Scientist: The target is a Fis family transcriptional regulator from unclassified Caballeronia, possibly a single domain of it.

Target sequence: MAVSKKQSSSGRKPIRNRQNKRLYLPLSNEHASQLNRQARIAFESIRTGRGDRAALLQMSSIVLLCEFPTEDGHGLLPLSLLQEARRRMARVMAAGSADETCEYARRLIDQLNEIVNEYDRQMRETRLHTIVAAFDKVDCMLVARKRSLARTRRLTIRLSDGL

Starting binder sequence: MSLYEELKELFEEFKSLVEKAKEAVEDSEEDEDEVELKLFVFLAQMNISESQLEKLKRILESNGDGDEESKELLEKMKEIKEEFKEIFRKFFS

Backbone model:
């Protein structure tokens, strides 16, 4: 009886060793490009004054995802720039802007542009284990985000059904 | 889950964020940079919760008539949101 032809390559190093070595390599180009596209979309909506609360949350995550690896020595931007941008974002979010045409301060927009460029560089160049640690830290700090997304889903369904 | 239960769950989340923000600002043992980071995270979470409140308000409006308990809760949520803003205004002034 013939043995399965799905036997994978022989003679390769154990999978455990290859997976450990992947942690010292950056994200795949495809995955990094997807993250960059999402970041650029959020930034453009904020820059043009069309940013909604989801875009602000995405940008908040991006600022933190740059800040944590930079604290660990993997950043090209000054940590103070990242922290200043975070403070400016906090003021914008807390003030709730009374301006109907809502424009973010020119200075914050310039900083966010630099941060999005640095985010793209970090996602492409920083070792995977560092990026994963930053994502985990952001996820832990925003733990209510998962509950909030579930609620958003429930409410969206009700809007579709009840109308 | 009823619309009122959704609204009350959201109200409790607003209250929790305000309490966490107060604790962070009042903790004299904590480094100011760490407090700023926590407040930033709480603001981001409140931003999402406000988006959910906007959706819920639209659902309540399409039903034509929110009951009195829901209207009262919405007013309490306005007060909680103002309290939240005041914490940040004082801290960042």
């Amino acid at each position: 009886m013939a043995v399965s032809k799905k036997q994978s390559s022989s003679g390769r190093k154990p999978i455990r060793n290859r997976q450990n070595k992947r942690l010292y390599l950056p994200l795949s180009n495809e995955h990094a490009s997807q993250l960059n596209r999402q970041a650029r979309i959020a930034f453009e909506s904020i820059r043009t004054g069309r940013g909604d609360r989801a875009a602000l949350l995405q940008m908040s995550s991006i600022v933190l995802l740059c800040e944590f690896p930079t604290e660990d020595g993997h950043g090209l931007l000054p940590l103070s720039l990242l922290q200043e941008a975070r403070r400016r974002m906090a003021r914008v979010m807390a003030a709730g802007s009374a301006d109907e045409t809502c424009e973010y301060a020119r200075r914050l927009i310039d900083q966010l542009n630099e941060i999005v460029n640095e985010y793209d560089r970090q996602m492409r160049e920083t070792r995977l284990h560092t990026i994963v640690a930053a994502f985990d830290k952001v996820d832990c700090m925003l733990v209510a985000r998962k509950r909030s997304l579930a609620r958003t889903r429930r409410l969206t369904i009700r809007l579709s059904d009840g109308l | 889950m009823s619309l009122y239960e959704e609204l009350k769950e959201l109200f409790e989340e607003f209250k929790s964020l305000v309490e966490k923000a107060k604790e962070a600002v009042e903790d004299s043992e904590e480094d100011e940079d760490e407090v700023e980071l926590k407040l930033f995270v709480f603001l981001a979470q409140m931003n999402i919760s406000e988006s959910q409140l906007e959706k819920l308000k639209r659902i309540l409006e399409s039903n034509g008539d929110g009951d009195e308990e829901s209207k009262e809760l919405l007013e309490k949520m306005k007060e909680i949101k103002e309290e939240f803003k005041e914490i940040f205004r004082k801290f960042f002034s």

The structures and binding effects discussed here are all computed predictions, not measurements.

In the first round, what does p.Glu9Arg + p.Glu13Asp do to the binder?

Colleague: Predicted affinity falls sharply, and the model cannot place the variant reliably. Both glutamates, on the binder's first helix, form salt bridges with the target's Arg151, and Glu9 also reaches Arg154. Arginine reverses one charge and aspartate shortens the other's reach, so either could disrupt the pairing. The starting design remains the incumbent.

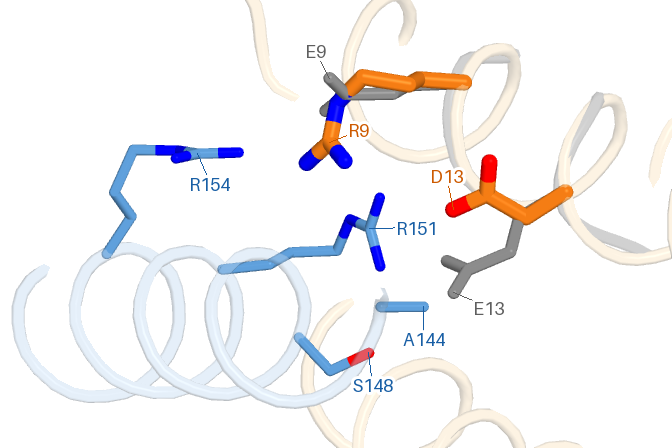
The p.Glu9Arg + p.Glu13Asp variant overlaid on the earlier pose near target Arg151 and Arg154, with old side chains gray, new ones orange and target residues blue. In every panel, a dashed line is a polar contact in that particular model; the description keeps to bonds found in a majority of the models.

Scientist: How about p.Ile48Lys + p.Glu50Asp, on the second helix?

Colleague: That variant is far less likely to bind, by the model, and has no dependable pose. Ile48 rests against the target's Leu57, while Glu50 pairs with its Arg53. Putting a charge beside a leucine is plausibly costly, though the shorter acid may contribute too.

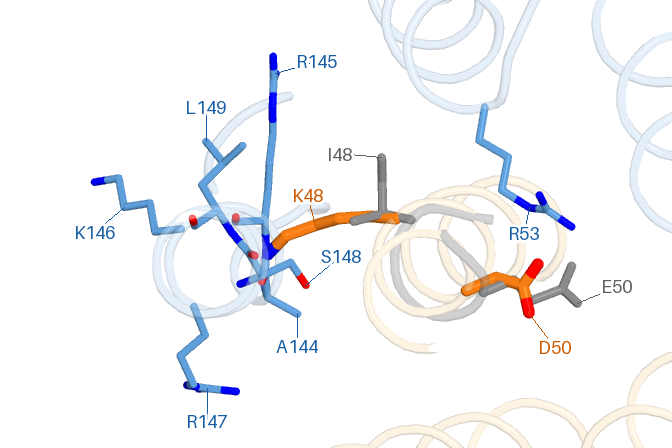
The p.Ile48Lys + p.Glu50Asp variant overlaid on the earlier pose near target Arg53 and Ala144 through Leu149.

Scientist: And p.Val41Lys + p.Phe92Met?

Colleague: It is a much poorer predicted binder, again without a settled placement. Val41 on the second helix touches the target's Met141, and Phe92 on the third touches its Ala90. Lysine brings charge to a nonpolar contact, and methionine trades a rigid ring for a flexible chain. Their effects cannot be separated.

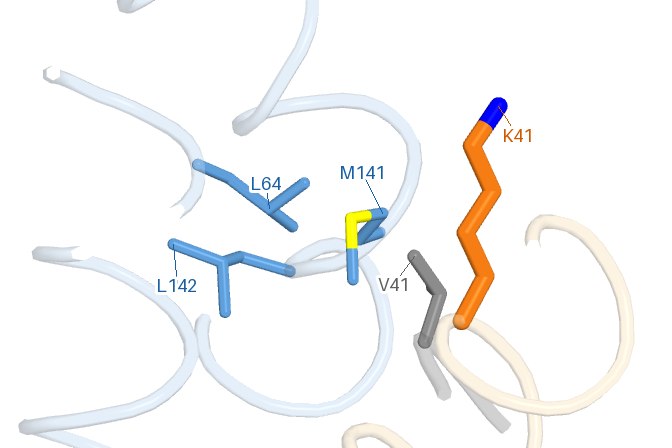
The p.Val41Lys substitution beside target Leu64, Met141 and Leu142.

Scientist: What comes of p.Leu10Ile + p.Lys85Arg?

Colleague: Predicted affinity rises, making this the new incumbent. Ile10 keeps leucine's contact with the target's Arg151. On the third helix, Lys85 only grazes the target's Ala94 and Ala95, whereas Arg85 hydrogen-bonds to the Ala94 backbone, perhaps through its longer reach. The binder's Glu6 also gains a salt bridge to Arg151, and its Phe88 meets target Ala90. Neither substitution can take sole credit.

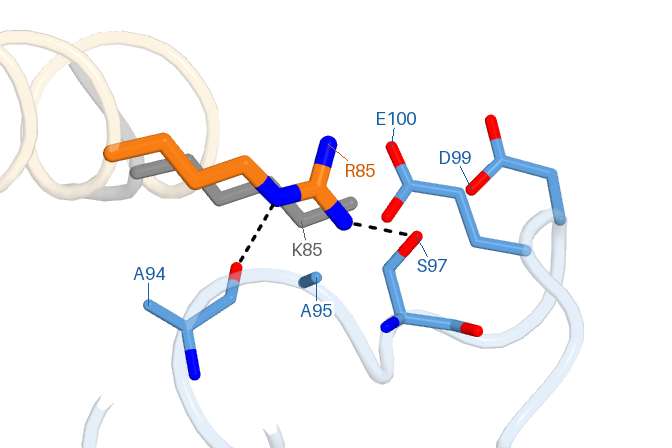
The p.Lys85Arg substitution near target Ala94, Ala95 and Ser97.

Scientist: Where does p.Glu6Leu + p.Phe40Leu take us?

Colleague: It is expected to reduce affinity greatly, and no trustworthy pose emerges. Glu6 can no longer form salt bridges with the target's Arg151 and Arg154. Phe40, on the second helix, nestles among target Ser60, Leu64, Arg86, Ala90 and Met93, a space that leucine probably fills less well.

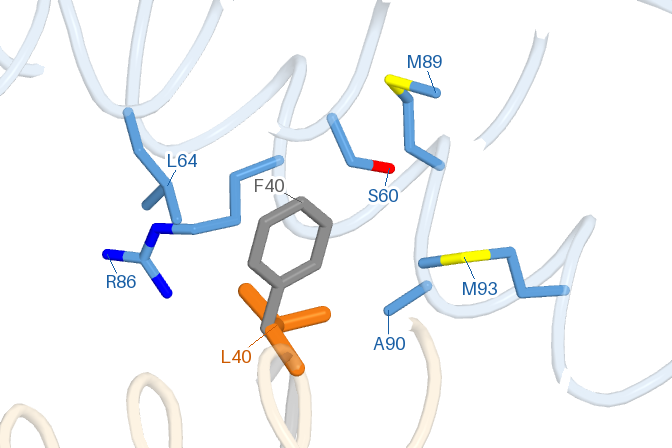
The p.Phe40Leu substitution overlaid on the earlier pose among target Ser60, Leu64, Arg86, Ala90 and Met93.

Scientist: What about p.Leu3Met + p.Asn63Phe?

Colleague: Predicted affinity is essentially unchanged, so the incumbent stays. Met3 lies against the target's Arg158 as leucine does. Phe63 reaches target Leu163, where asparagine has no lasting contact, but the binder's Phe88 loses its hold on target Ala90 and Ala94. The gains and losses may simply cancel.

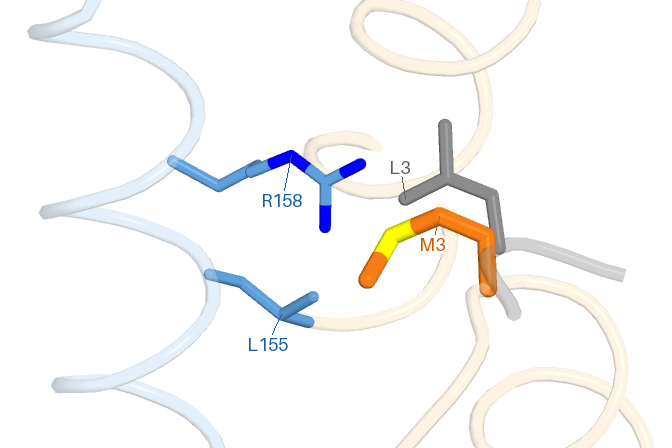
The p.Leu3Met substitution beside target Leu155 and Arg158.

Scientist: How does p.Ala44Val + p.Glu50Leu fare?

Colleague: It is a far better predicted binder and becomes the incumbent. Both sites are on the second helix. Ala44 only brushes the target's Leu57, Ser60 and Met93, while the larger valine meets its Leu142. Leu50 gives up the salt bridge to target Arg53 but still lies against that residue, whose long side chain offers nonpolar surface. Better hydrophobic filling is a reasonable reading, though the pair shares the credit.

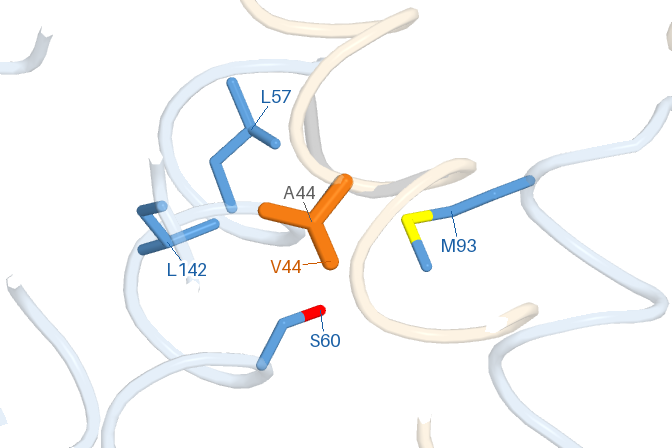
The p.Ala44Val substitution among target Leu57, Ser60, Met93 and Leu142.

Scientist: Next is p.Asn47Ser + p.Ile59Pro.

Colleague: Predicted affinity falls steeply. Ser47 retains asparagine's hydrogen bond to the target's Arg53 but loses contact with Leu57 and Met93. Pro59 drops isoleucine's contacts with target Leu155, Arg158 and Leu159. Proline also lacks the backbone hydrogen that a helix needs, so it may distort the second helix.

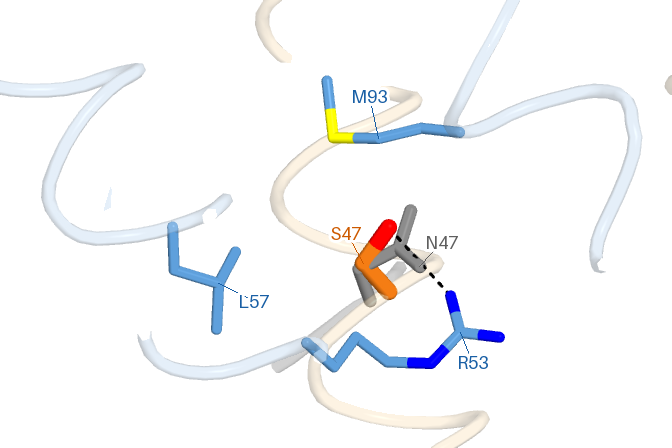
The p.Asn47Ser substitution near target Arg53, Leu57 and Met93.

Scientist: What happens with p.Asp33Val + p.Leu50Met?

Colleague: By the model, it is much less likely to bind. The pose moves, Met50 only skims the target's Arg53, and first-helix contacts with target Arg151 and Arg158 disappear. Asp33 has no stable target contact and valine merely grazes the target's Gln83, so the contacts do not reveal what triggers the move.

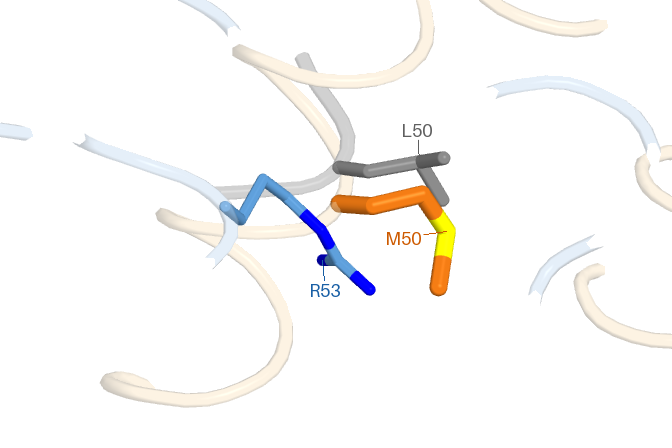
The p.Leu50Met substitution beside target Arg53.

Scientist: And p.Glu36Ile + p.Leu37Ile?

Colleague: This pair is expected to reduce affinity severely, leaving the placement uncertain. Near the start of the second helix, Glu36 forms a salt bridge with the target's Arg87, and Leu37 fits against its Phe68, Arg86 and Met141. Isoleucine removes the charge at one site and moves the branch toward the backbone at the other, which may spoil the fit.

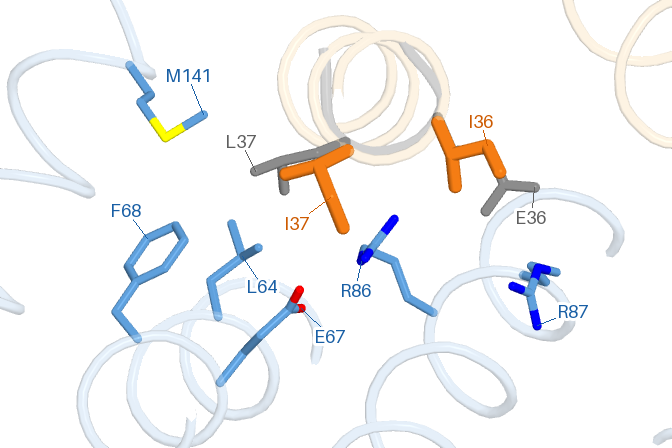
The p.Glu36Ile + p.Leu37Ile variant overlaid on the earlier pose near target Phe68, Arg86, Arg87 and Met141.

Scientist: What is the result of p.Phe40Trp + p.Ile48Trp?

Colleague: A much poorer predicted binder. Trp40 keeps phenylalanine's neighbours and adds a hydrogen bond to the target's Arg86 backbone. Trp48 keeps target Leu57 and also reaches Ser148 and Leu149. These contacts do not explain the loss. The bulky rings might strain the fit, but that is conjecture.

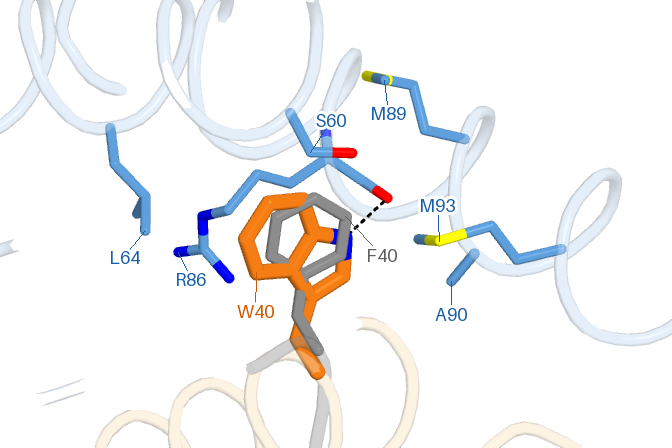
The p.Phe40Trp substitution among target Ser60, Leu64, Arg86, Ala90 and Met93.

Scientist: How does the model treat p.Glu36Asp + p.Gln52Leu?

Colleague: There is a large fall in predicted affinity. Asp36 keeps the salt bridge to the target's Arg87 but no longer nestles against it. On the same helix, Leu52 touches target Ser148 and Thr152 but cannot make glutamine's hydrogen bonds, including those to Arg151 and Thr152. Either the shorter reach or the lost polarity could matter.

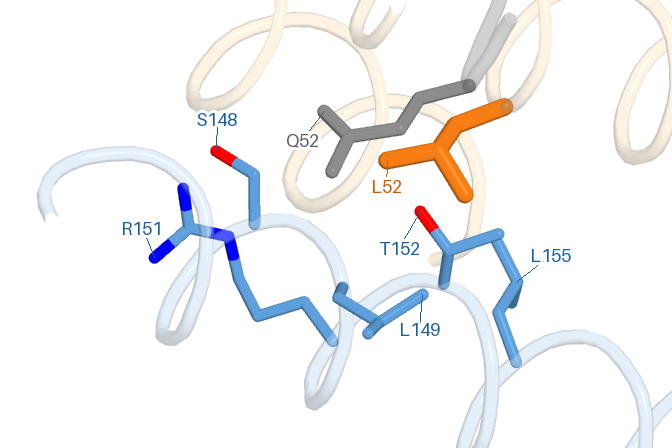
The p.Gln52Leu substitution near target Ser148, Arg151 and Thr152.

Scientist: Then p.Glu6Thr + p.Leu37Tyr?

Colleague: Binding becomes far less likely, by the model. Thr6 touches the target's Arg151 but forms neither of glutamate's salt bridges. Tyr37 keeps target Phe68 and gains Leu64, yet loses Arg86 and Met141. The binder settles differently, perhaps because the ring is too large for leucine's place.

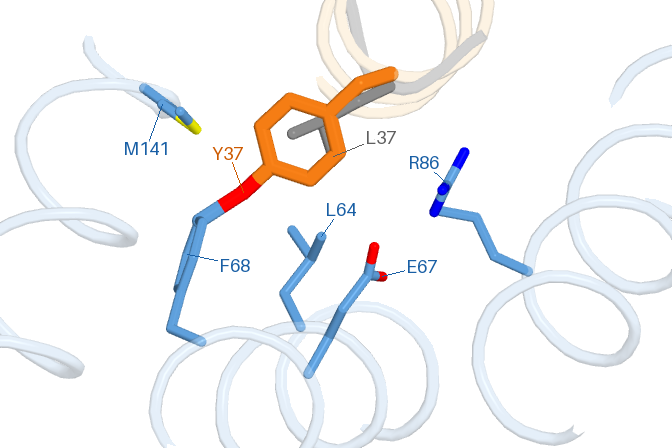
The p.Leu37Tyr substitution among target Leu64, Phe68, Arg86 and Met141.

Scientist: What do we get from p.Gln45Arg + p.Leu50Met?

Colleague: It is expected to enhance affinity, and it takes over as the incumbent. On the second helix, Arg45 keeps glutamine's contact with the target's Leu142 but loses the hydrogen bond to the Met141 backbone. Met50 lies along target Arg53. The binder's Met1, Leu3 and Glu6 also lose contacts, so the gain has no evident structural explanation. It does suggest that methionine alone is not behind the loss seen alongside p.Asp33Val.

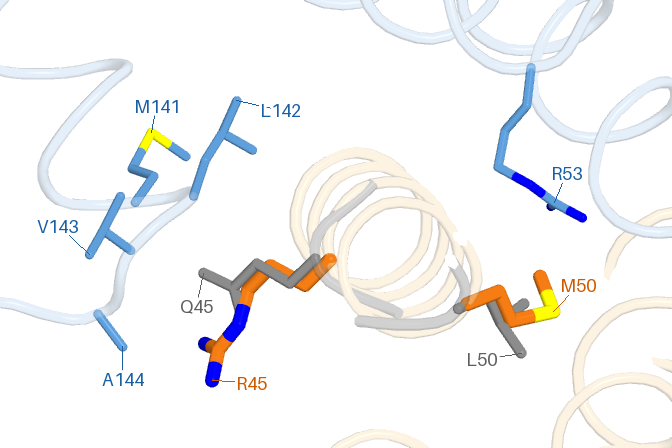
The p.Gln45Arg + p.Leu50Met substitutions near target Arg53, Met141 and Leu142.

Scientist: What follows from p.Val18Lys + p.Met50Leu?

Colleague: Predicted affinity holds about level, and the incumbent is retained. Neither valine nor lysine at first-helix position 18 engages the target steadily, and Leu50 meets target Arg53 as methionine does. The two seem interchangeable at 50, which indirectly points to Arg45 for the previous gain.

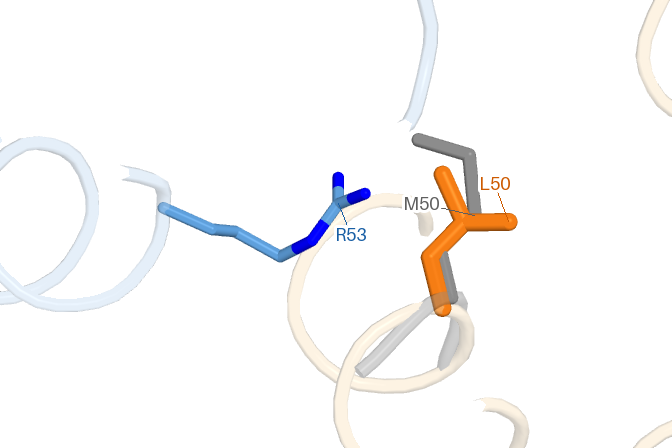
The p.Met50Leu substitution beside target Arg53.

Scientist: How about p.Glu36Ile + p.Ile48Met?

Colleague: Predicted affinity falls a long way, with no reliable pose. Ile36 again cannot pair with the target's Arg87, while a flexible methionine replaces the isoleucine against target Leu57. Ile36 now appears in two such losses, which casts suspicion on it without clearing Met48.

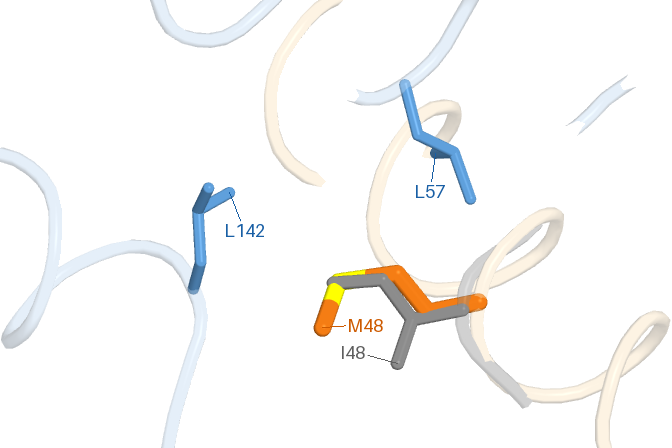
The p.Ile48Met substitution near target Leu57 and Leu142.

Scientist: And p.Glu36Ala + p.Leu37Met?

Colleague: This is a far poorer predicted binder, which the model cannot position with confidence. Alanine removes the charge facing the target's Arg87. Methionine stays nonpolar but may not reproduce leucine's fit against target Phe68, Arg86 and Met141.

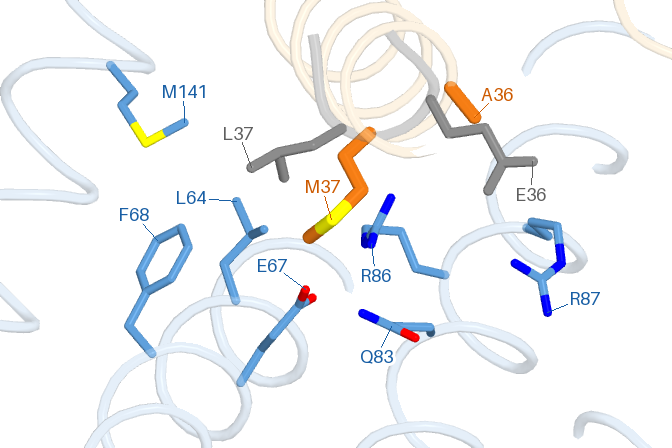
The p.Glu36Ala + p.Leu37Met variant overlaid on the earlier pose near target Phe68, Arg86, Arg87 and Met141.

Scientist: What does p.Leu43Met + p.Arg45Gln do?

Colleague: It is expected to reduce affinity substantially. The pose changes, and Met43, on the second helix, keeps the target's Met93 but trades Ala90 for Ala94. Gln45 regains its hydrogen bond to the target's Met141 backbone, without rescuing the design. This fits a preference for Arg45, although Met43 could be responsible.

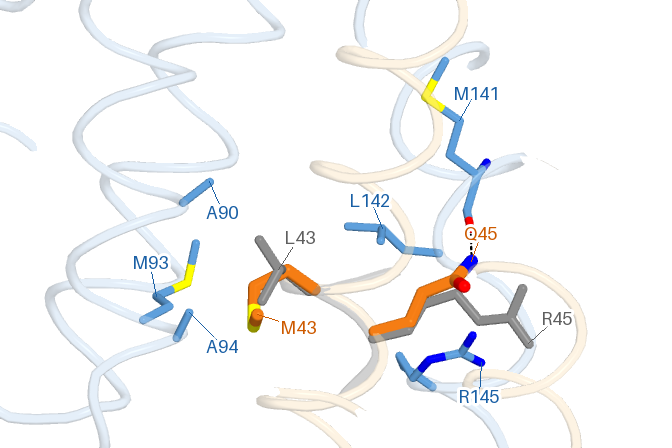
The p.Leu43Met + p.Arg45Gln substitutions near target Ala90, Met93, Ala94, Met141 and Leu142, with the old binder overlaid on the new pose.

Scientist: Which design comes out best overall?

Colleague: The incumbent from round fourteen, which carries p.Leu10Ile + p.Ala44Val + p.Gln45Arg + p.Glu50Met + p.Lys85Arg. It is a far better predicted binder than the starting design, with a confidently modelled interface.

Final binder sequence: MSLYEELKEIFEEFKSLVEKAKEAVEDSEEDEDEVELKLFVFLVRMNISMSQLEKLKRILESNGDGDEESKELLEKMKEIKEEFREIFRKFFS

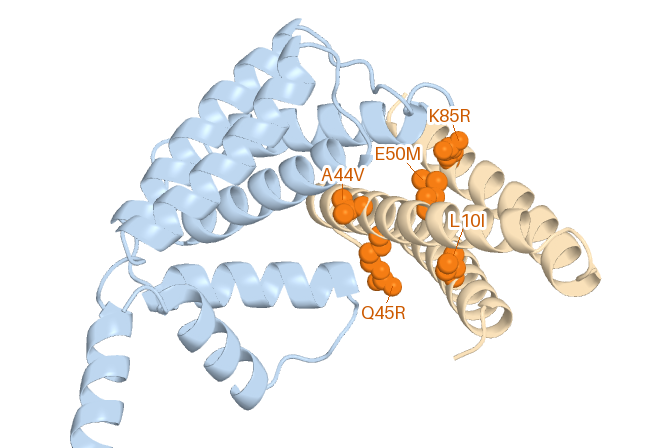
The whole final complex, with the target pale blue, the binder pale orange and side chains that differ from the start as orange spheres.

Scientist: So what does this target want from a binder?

Colleague: The predictions favor a closely fitted, largely nonpolar face on the binder's second helix. Leu37 meets target Phe68 and Met141, Phe40 sits among Leu64, Ala90 and Met93, Val41 touches Met141, Leu43 covers Ala90 and Met93, Val44 reaches Met93 and Leu142, and Ile48 meets Leu57.

Around that core, they favor Glu36 opposite target Arg87, Arg45 beside Leu142, and a group around Arg53: Asn47 for hydrogen bonding, Glu54 for a salt bridge, and leucine or methionine at 50. The third helix adds Phe92 against target Arg87 and Arg91. The first helix has no steady contacts in the final model, although changing its glutamates accompanies large predicted losses earlier.

The model disfavors variants with lysine at 41 or 48, tryptophan at 40 and 48, proline at 59, or replacements for Glu36 or Leu37. Because every round pairs two substitutions, these preferences are inferences. Modest additions of nonpolar bulk look promising, but extra contacts alone do not ensure higher predicted affinity.